Mutations of a helical minibinder against a probable cyclic pyranopterin monophosphate synthase

The target is a probable cyclic pyranopterin monophosphate synthase from Methanopyri. Its binding site is a mostly helical surface of nonpolar side chains, bordered by charged residues and by parts of neighbouring strands and loops. The structures and binding effects described here all come from computational prediction, and none has been measured.

Target sequence: MTAGGRRMSMVDVTGKKEEIRIAEASGFLRLTEDGVNAVKSGESHPQGKGDPIEVAKVAAILAVKKTPELVPHCHPIKITGVDVDVEVLEDGVKMSVRVKSEGKTGVEMDALTGLVVGLVTLWDMVKYAEKDEEGQYPHTRIENVRVVEKIIKEKE

Starting binder sequence: GMSPLEIQTEEALEKVRQIAKEFHKEVFEAMAAENGGFNEEDYQADLKEFMADMNQGLDLLREVFAAIFDEMNQ

Predicted complex (target, then binder):
Amino acid sequence: MTAGGRRMSMVDVTGKKEEIRIAEASGFLRLTEDGVNAVKSGESHPQGKGDPIEVAKVAAILAVKKTPELVPHCHPIKITGVDVDVEVLEDGVKMSVRVKSEGKTGVEMDALTGLVVGLVTLWDMVKYAEKDEEGQYPHTRIENVRVVEKIIKEKE
Amino acid sequence: GMSPLEIQTEEALEKVRQIAKEFHKEVFEAMAAENGGFNEEDYQADLKEFMADMNQGLDLLREVFAAIFDEMNQ
């Protein structure tokens, strides 16, 4: 009842039905033409090996699977699917992370976490093409990070 | 001081930071195994750059996480 000193306690989901819950988050990594070309070429900086998109997708998936650790005192959820979509555009990369779960709480934080970790990882894989001579990223930005879809279905 | 909601939000952001850091180390270790071994000074320099970029991503999440937690606490 009282909001005074809201405690760091587990969110109470007693009484909520076990349901299939889906959330999708989307965002954009703004890159220069050189950065976009680095993504398309499938080559990473000499310090990293592998396709930038493939590594970013793996990072997003792994981050989603670790999100039960992100929300202290939250009831466990069972993540049953993670889909990552990457669209390379003229001025950057659009990434979407869709999480499917079974449980009593939504998975929008899970999707957002996977998205941001994925986008930053993609940035890291192509940073050699974005960094200026002073070690700065004058053109690189993560933008438009948001939850774009939320679905709750009864398990029956 | 920080409000309970702000504390809750910052704790979640710190866990995201740690998840990102752990994954980055795994990638660096894999590359190092193929390139003559792990060098702590190189890792720390690379990590510093990665975490600076990751902090920008975490800043974007702060308001959204706070809004989600606020709704959950209703």

The 74-residue binder meets this surface with two helices. Helix 1 lies mainly along the target stretch from Val58 to Leu70, while helix 2 runs from around target Lys127 and Trp123 toward Leu112 and Met109. Each mutant is made from, and compared with, the best design so far, called the baseline.

E11F, in helix 1, is predicted to improve binding greatly. Binder Glu11 has no stable contact with the target, whereas the phenylalanine rests against Pro72 in a target loop. Aromatic rings pair well with the nonpolar ring of proline, which probably accounts for the gain. The mutation is carried forward.

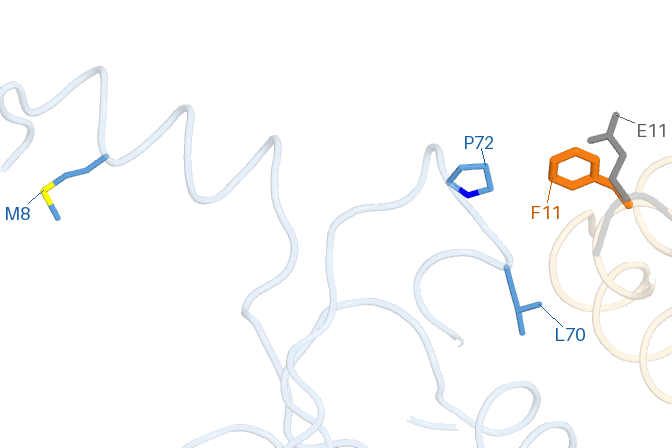
E11F with target Met8, Leu70 and Pro72, showing the old side chain in gray, the new one in orange and target residues in blue. Only one of the repeated predictions is pictured each time, with dashes for its possible hydrogen bonds; the text counts only contacts that most of the models share.

In helix 2, F50M is predicted to impair binding severely. Binder Phe50 lies against target Val120 and Asp124, but with a flexible methionine in place of the ring, the binder cannot be positioned reliably on the target. There are thus no new contacts to explain the loss. Phe50 stays.

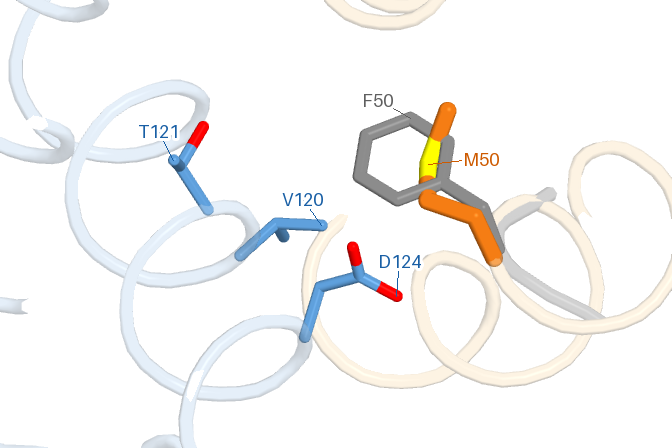
F50M beside target Val120, Thr121 and Asp124.

The helix 1 mutation V16I is also predicted to impair binding greatly. Binder Val16 contacts target Thr113, and the mutant yields no trustworthy model of the complex. Isoleucine is only one carbon larger, so space here may be tight, although no modelled contact confirms this. The baseline keeps valine.

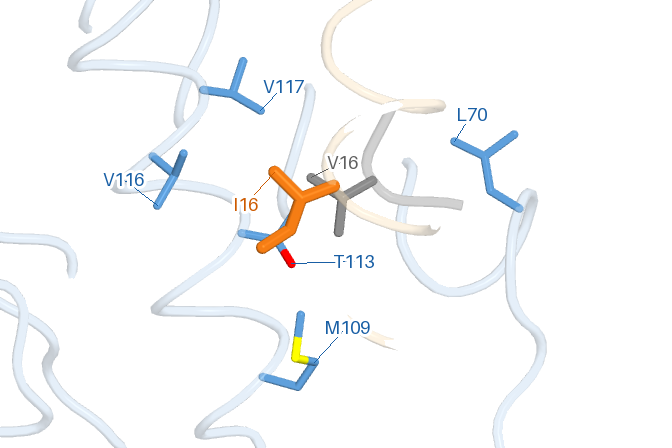
V16I among target Leu70, Met109, Thr113, Val116 and Val117.

F65Y, toward the end of helix 2, is predicted to impair binding. Both rings sit against target Met109 and Leu112, and the tyrosine adds a hydrogen bond to target Thr113. That bond may not repay the cost of moving a hydroxyl group out of water and into largely nonpolar surroundings. Phe65 is retained.

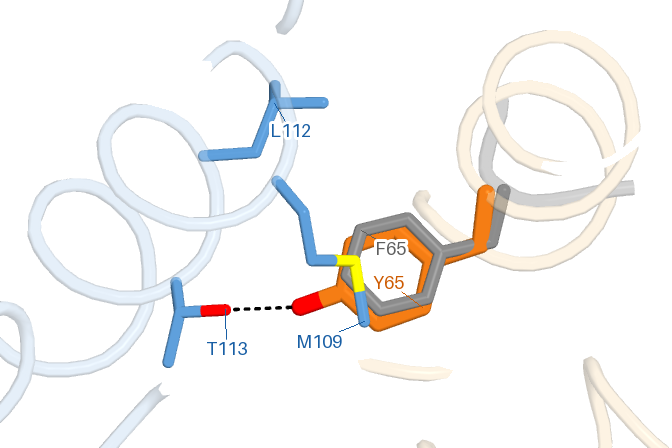
F65Y with target Met109, Leu112 and Thr113.

D53M, in helix 2, is predicted to improve binding by a wide margin. Binder Asp53 touches target Trp123 but holds its negative charge near that of target Asp124. Methionine lies against both and extends to target Lys127 and Tyr137, while binder Ala20 gains contact with target Val117. Relief of charge repulsion and fuller nonpolar packing are both likely contributors. The baseline now carries E11F and D53M.

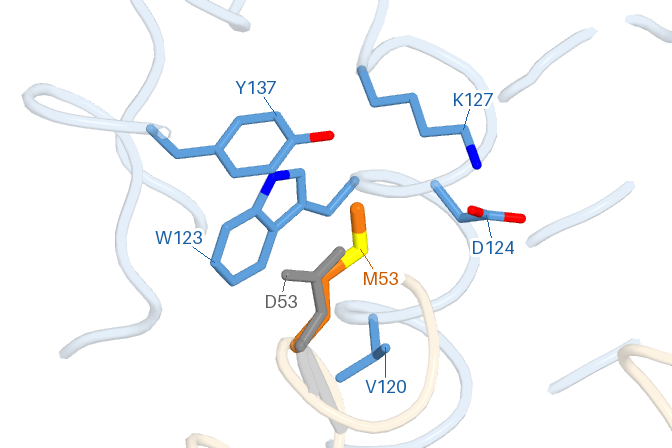
D53M among target Val120, Trp123, Asp124, Lys127 and Tyr137.

One turn further along, Q56T leaves predicted binding essentially unchanged. Binder Gln56 contacts target Trp123 and forms a hydrogen bond with the backbone of target Ile142, whereas the shorter threonine only grazes Trp123. The glutamine's interactions therefore seem to contribute little. The mutation is not adopted.

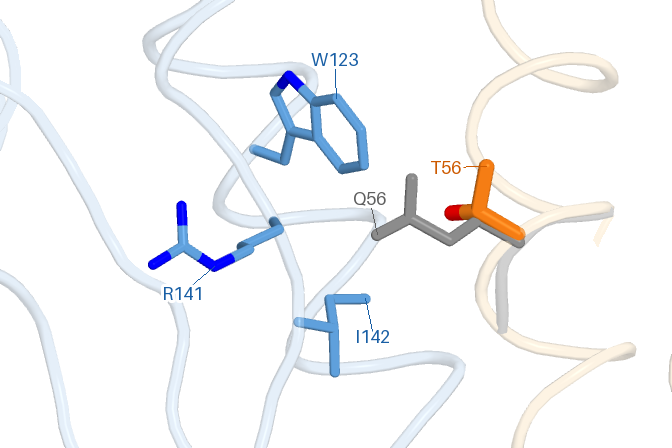
Q56T near target Trp123, Arg141 and Ile142.

L60V, also in helix 2, is predicted neither to improve nor to impair binding. Leucine touches target Ile142, and valine touches target Val145 instead. Binder Gln56 shifts from target Trp123 to Ile142, and binder Phe23 and Met53 lose contact with target Val55 and Tyr137, respectively. The interface appears to absorb this rearrangement, and Leu60 stays.

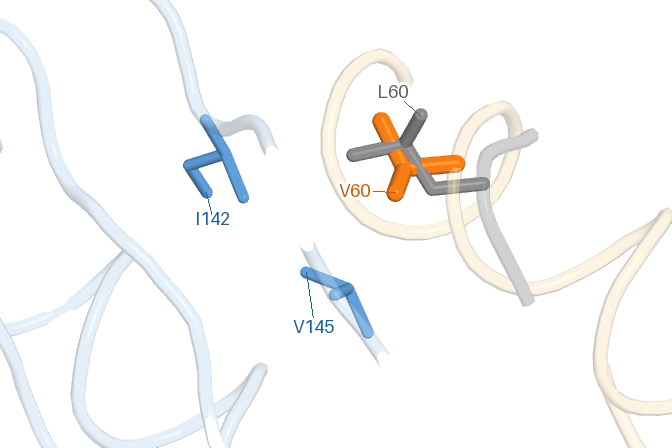
L60V beside target Ile142 and Val145.

In helix 1, F23V is predicted to improve binding. Binder Phe23 contacts target Val55, Val58, Ala59 and Leu62. Valine keeps Ala59 and Leu62 and trades the others for Ala63, Lys66 and Val117. Nearby, binder Ile19 gains contact with target Thr67, and target Lys66 gains packing from binder Glu22 and a salt bridge from binder Glu26, although binder Ala20 loses target Val117. The smaller side chain may let helix 1 seat more snugly. F23V joins the baseline.

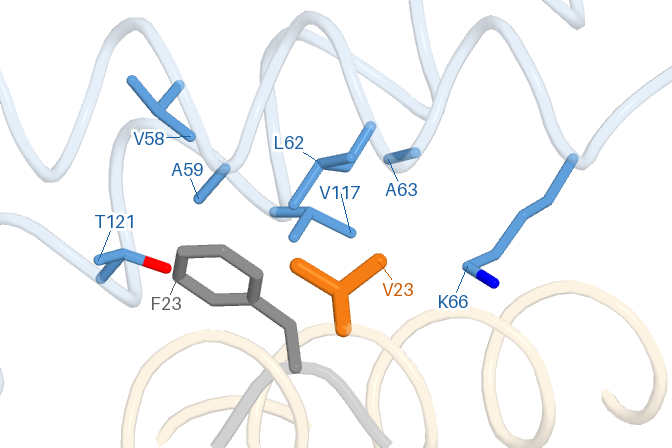
F23V among target Val58, Ala59, Leu62, Ala63, Lys66 and Val117.

Predicted binding is about the same with E26Q, a turn further along helix 1. The salt bridge from binder Glu26 to target Lys66 becomes a hydrogen bond. A neutral polar partner seems sufficient, perhaps because binder Glu22 also pairs with this lysine. Glu26 is kept.

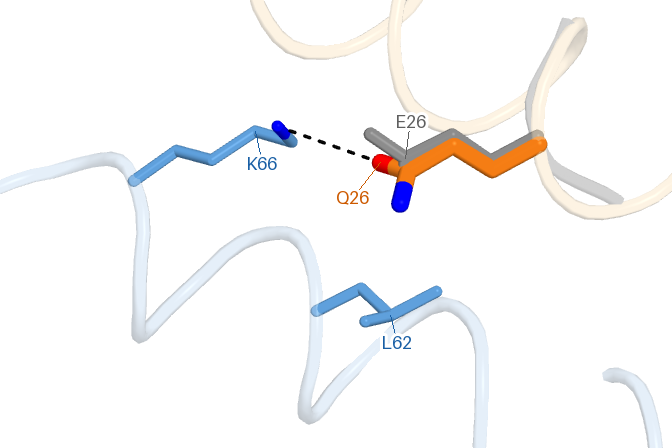
E26Q with target Leu62 and Lys66.

E49F, in helix 2, has no appreciable effect on predicted binding. Binder Glu49 forms salt bridges with target Lys127 and Lys131 but sits near the like charge of target Asp124. Phenylalanine instead lies against target Trp123, Asp124, Lys127 and Tyr137, while binder Met53 loses its contacts with Asp124, Lys127 and Tyr137. The ring appears mostly to take over surface that was already covered, at the price of the salt bridges. The baseline is unchanged.

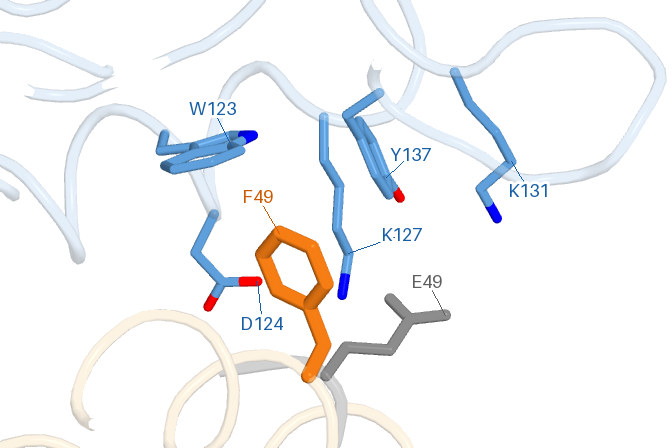
E49F among target Trp123, Asp124, Lys127, Lys131 and Tyr137.

Near the end of helix 2, I68H is predicted to leave binding much as it is. Isoleucine and histidine both contact target Met109, which suggests that this position can hold its contact with a more polar side chain. Ile68 remains.

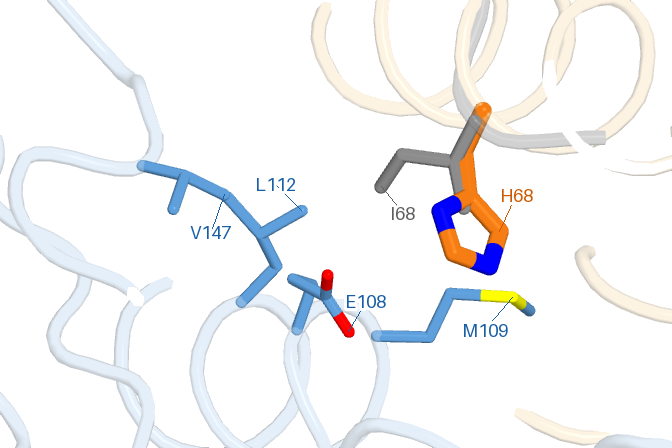
I68H near target Glu108, Met109, Leu112 and Val147.

V23Y, in helix 1, is predicted to impair binding. Binder Val23 nestles among target Ala59, Leu62, Ala63, Lys66 and Val117, of which tyrosine retains only Leu62. Packing is also lost between binder Glu22 and target Lys66, and between binder Phe50 and target Thr121. Since phenylalanine likewise fares worse than valine, an aromatic ring is probably too bulky to fit well here. Valine stays.

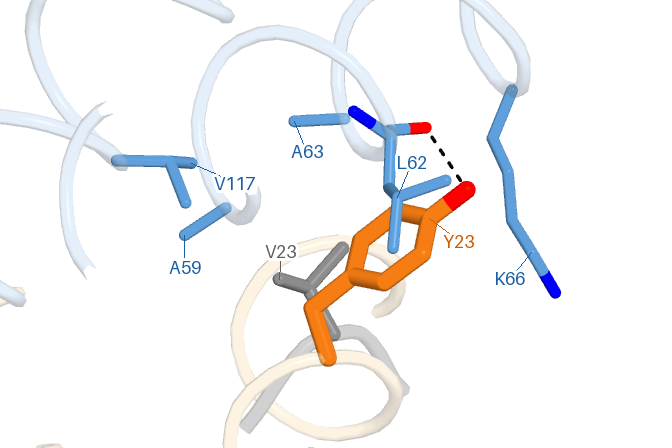
V23Y among target Ala59, Leu62, Ala63, Lys66 and Val117.

V27W, one turn away, makes little difference to predicted binding. Binder Val27 only brushes target Val55 and Ala59, whereas tryptophan reaches target Lys49, Val55 and Met125. However, binder Met31 loses target Met125 and binder Phe50 loses target Thr121, so gains and losses may cancel. The mutation is set aside.

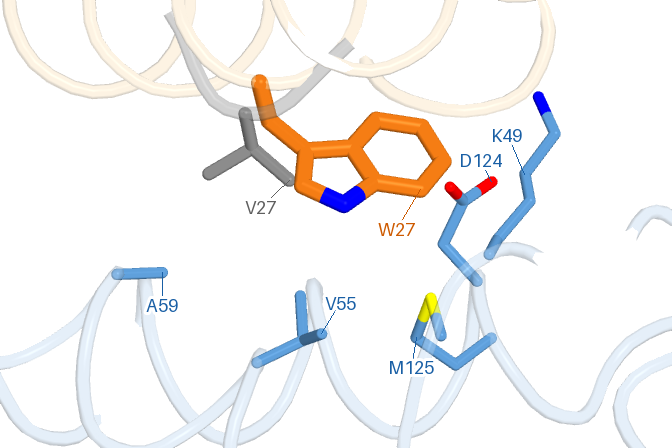
V27W with target Lys49, Val55, Ala59, Asp124 and Met125.

With M53L, in helix 2, predicted binding holds steady. Leucine preserves the methionine's contacts with target Trp123, Asp124 and Tyr137 but not those with Val120 and Lys127. This suggests that what matters is an uncharged, nonpolar side chain beside the target's aromatic residues, more than its exact shape. Met53 is retained.

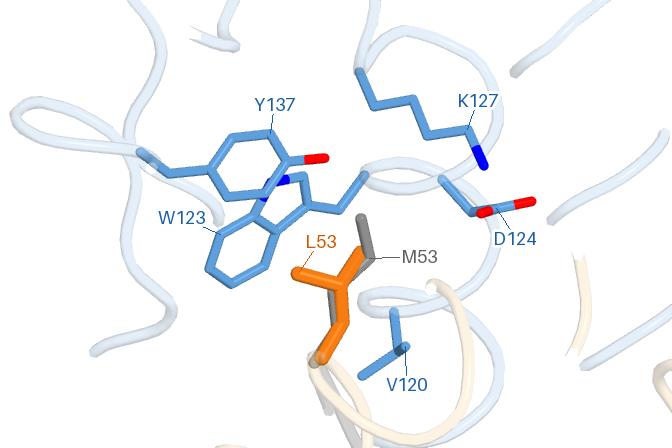
M53L among target Val120, Trp123, Asp124, Lys127 and Tyr137.

F50Y, in the same helix, is predicted to be neutral for binding. Tyrosine keeps the ring's contacts with target Val120 and Asp124 but not Thr121, and binder Met53 loses target Val120. The hydroxyl may be easier to accommodate here than at binder position 65 because charged residues lie close by. Phe50 stays.

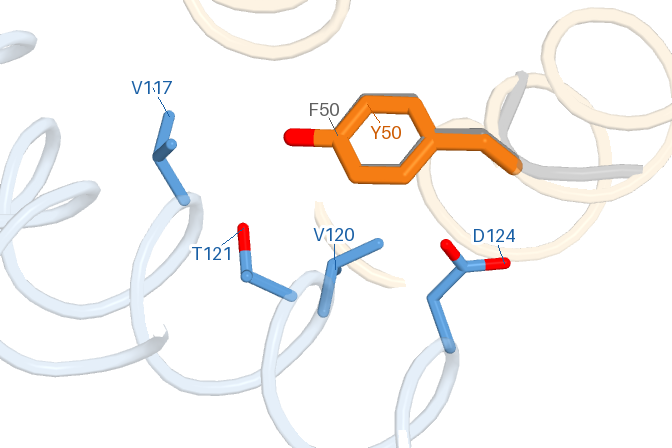
F50Y beside target Val117, Val120, Thr121 and Asp124.

In helix 1, K15G produces no clear change in predicted binding. Binder Lys15 lies against target Leu70, which glycine scarcely reaches, while binder Asn35 gains a hydrogen bond to the backbone of target Gly48 and binder Met31 gains contact with target Lys49. The lysine's contact seems either minor or offset by these gains. The baseline keeps Lys15.

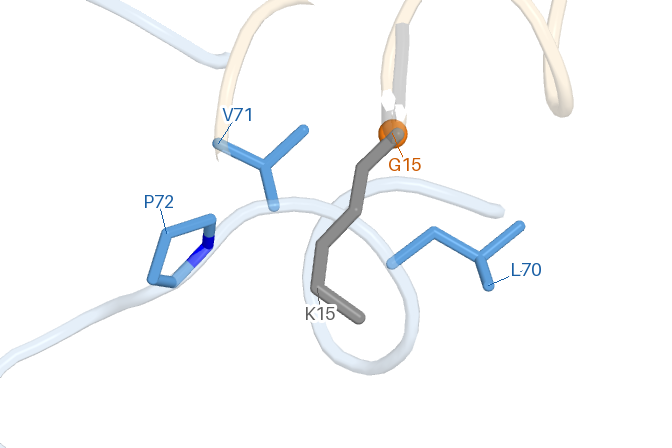
K15G near target Leu70, Val71 and Pro72.

L60E, in helix 2, is predicted to bind about as well as the baseline. Glutamate maintains the leucine's contact with target Ile142 and adds Val145, while binder Gln56 shifts from target Trp123 to Ile142. Tolerance of leucine, valine and glutamate suggests a partly exposed position where a charge can remain in water. The mutation is not carried forward.

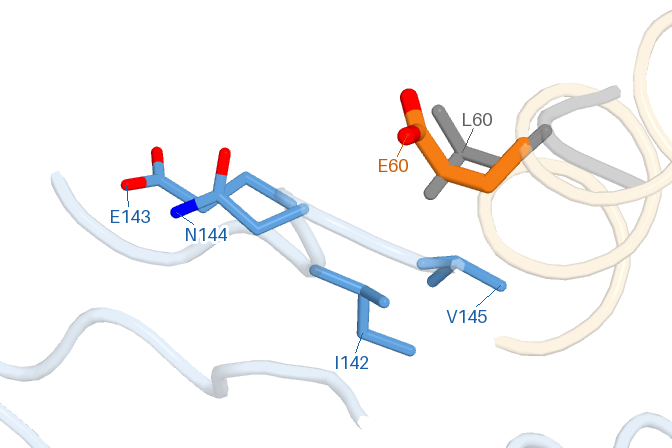
L60E alongside target Ile142, Glu143, Asn144 and Val145.

F50S, also in helix 2, leaves predicted binding roughly level. Binder Phe50 contacts target Val120, Thr121 and Asp124, whereas serine makes only glancing contact with Val120 and Asp124. The ring is thus apparently dispensable in this baseline, and its removal alone is a poor explanation for the large loss with F50M. That mutant lacks D53M and F23V, so the background may matter, but the contacts do not settle the question. Phe50 is kept.

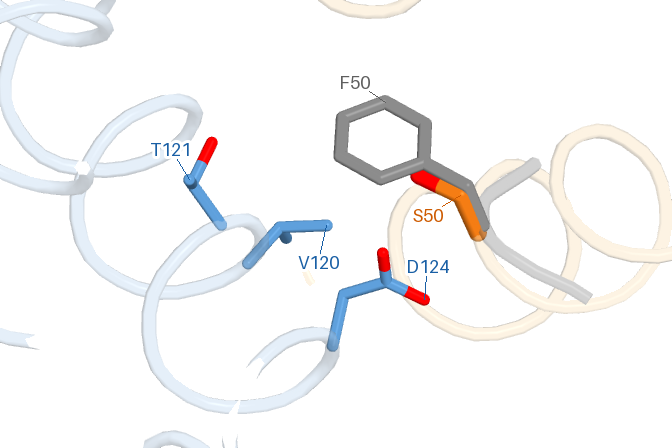
F50S beside target Val120, Thr121 and Asp124.

The best design of the series combines E11F, F23V and D53M. It is predicted to bind far better than the starting design, and its interface is modelled with confidence.

Final binder sequence: GMSPLEIQTEFALEKVRQIAKEVHKEVFEAMAAENGGFNEEDYQADLKEFMAMMNQGLDLLREVFAAIFDEMNQ

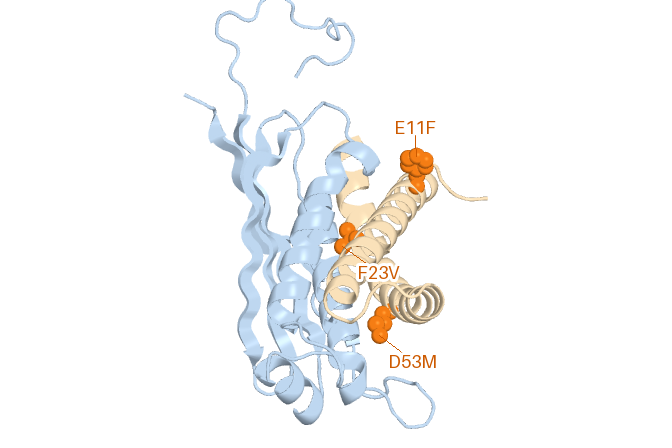
The whole final complex, with the target in pale blue, the binder in pale orange and the side chains that differ from the start as orange spheres.

Taken together, the predictions favor a closely fitted nonpolar face spanning both binder helices. On helix 1, they favor phenylalanine at position 11 against target Pro72, valine at 16 against target Thr113, and a compact side chain such as valine at 23 beside target Ala59 and Ala63. On helix 2, they favor methionine or leucine at 53 beside target Trp123 and Tyr137, and phenylalanine at 65 against target Met109 and Leu112. Binder Ile19, Met54, Leu61, Val64 and Phe69 complete this face in the model, though no mutant tests them. Around it, acidic binder residues pair with target Lys66, Lys127 and Lys131, and binder positions 15, 26, 27, 49, 56, 60 and 68 accept the replacements tried without predicted benefit.

The predictions disfavor aspartate at binder position 53 next to target Asp124, aromatic rings at 23, isoleucine at 16 and tyrosine at 65. Position 50 accepts phenylalanine, tyrosine or serine, but methionine is strongly disfavored in the one background tested. Against this target, an added hydrogen bond or a larger side chain does not by itself improve predicted binding.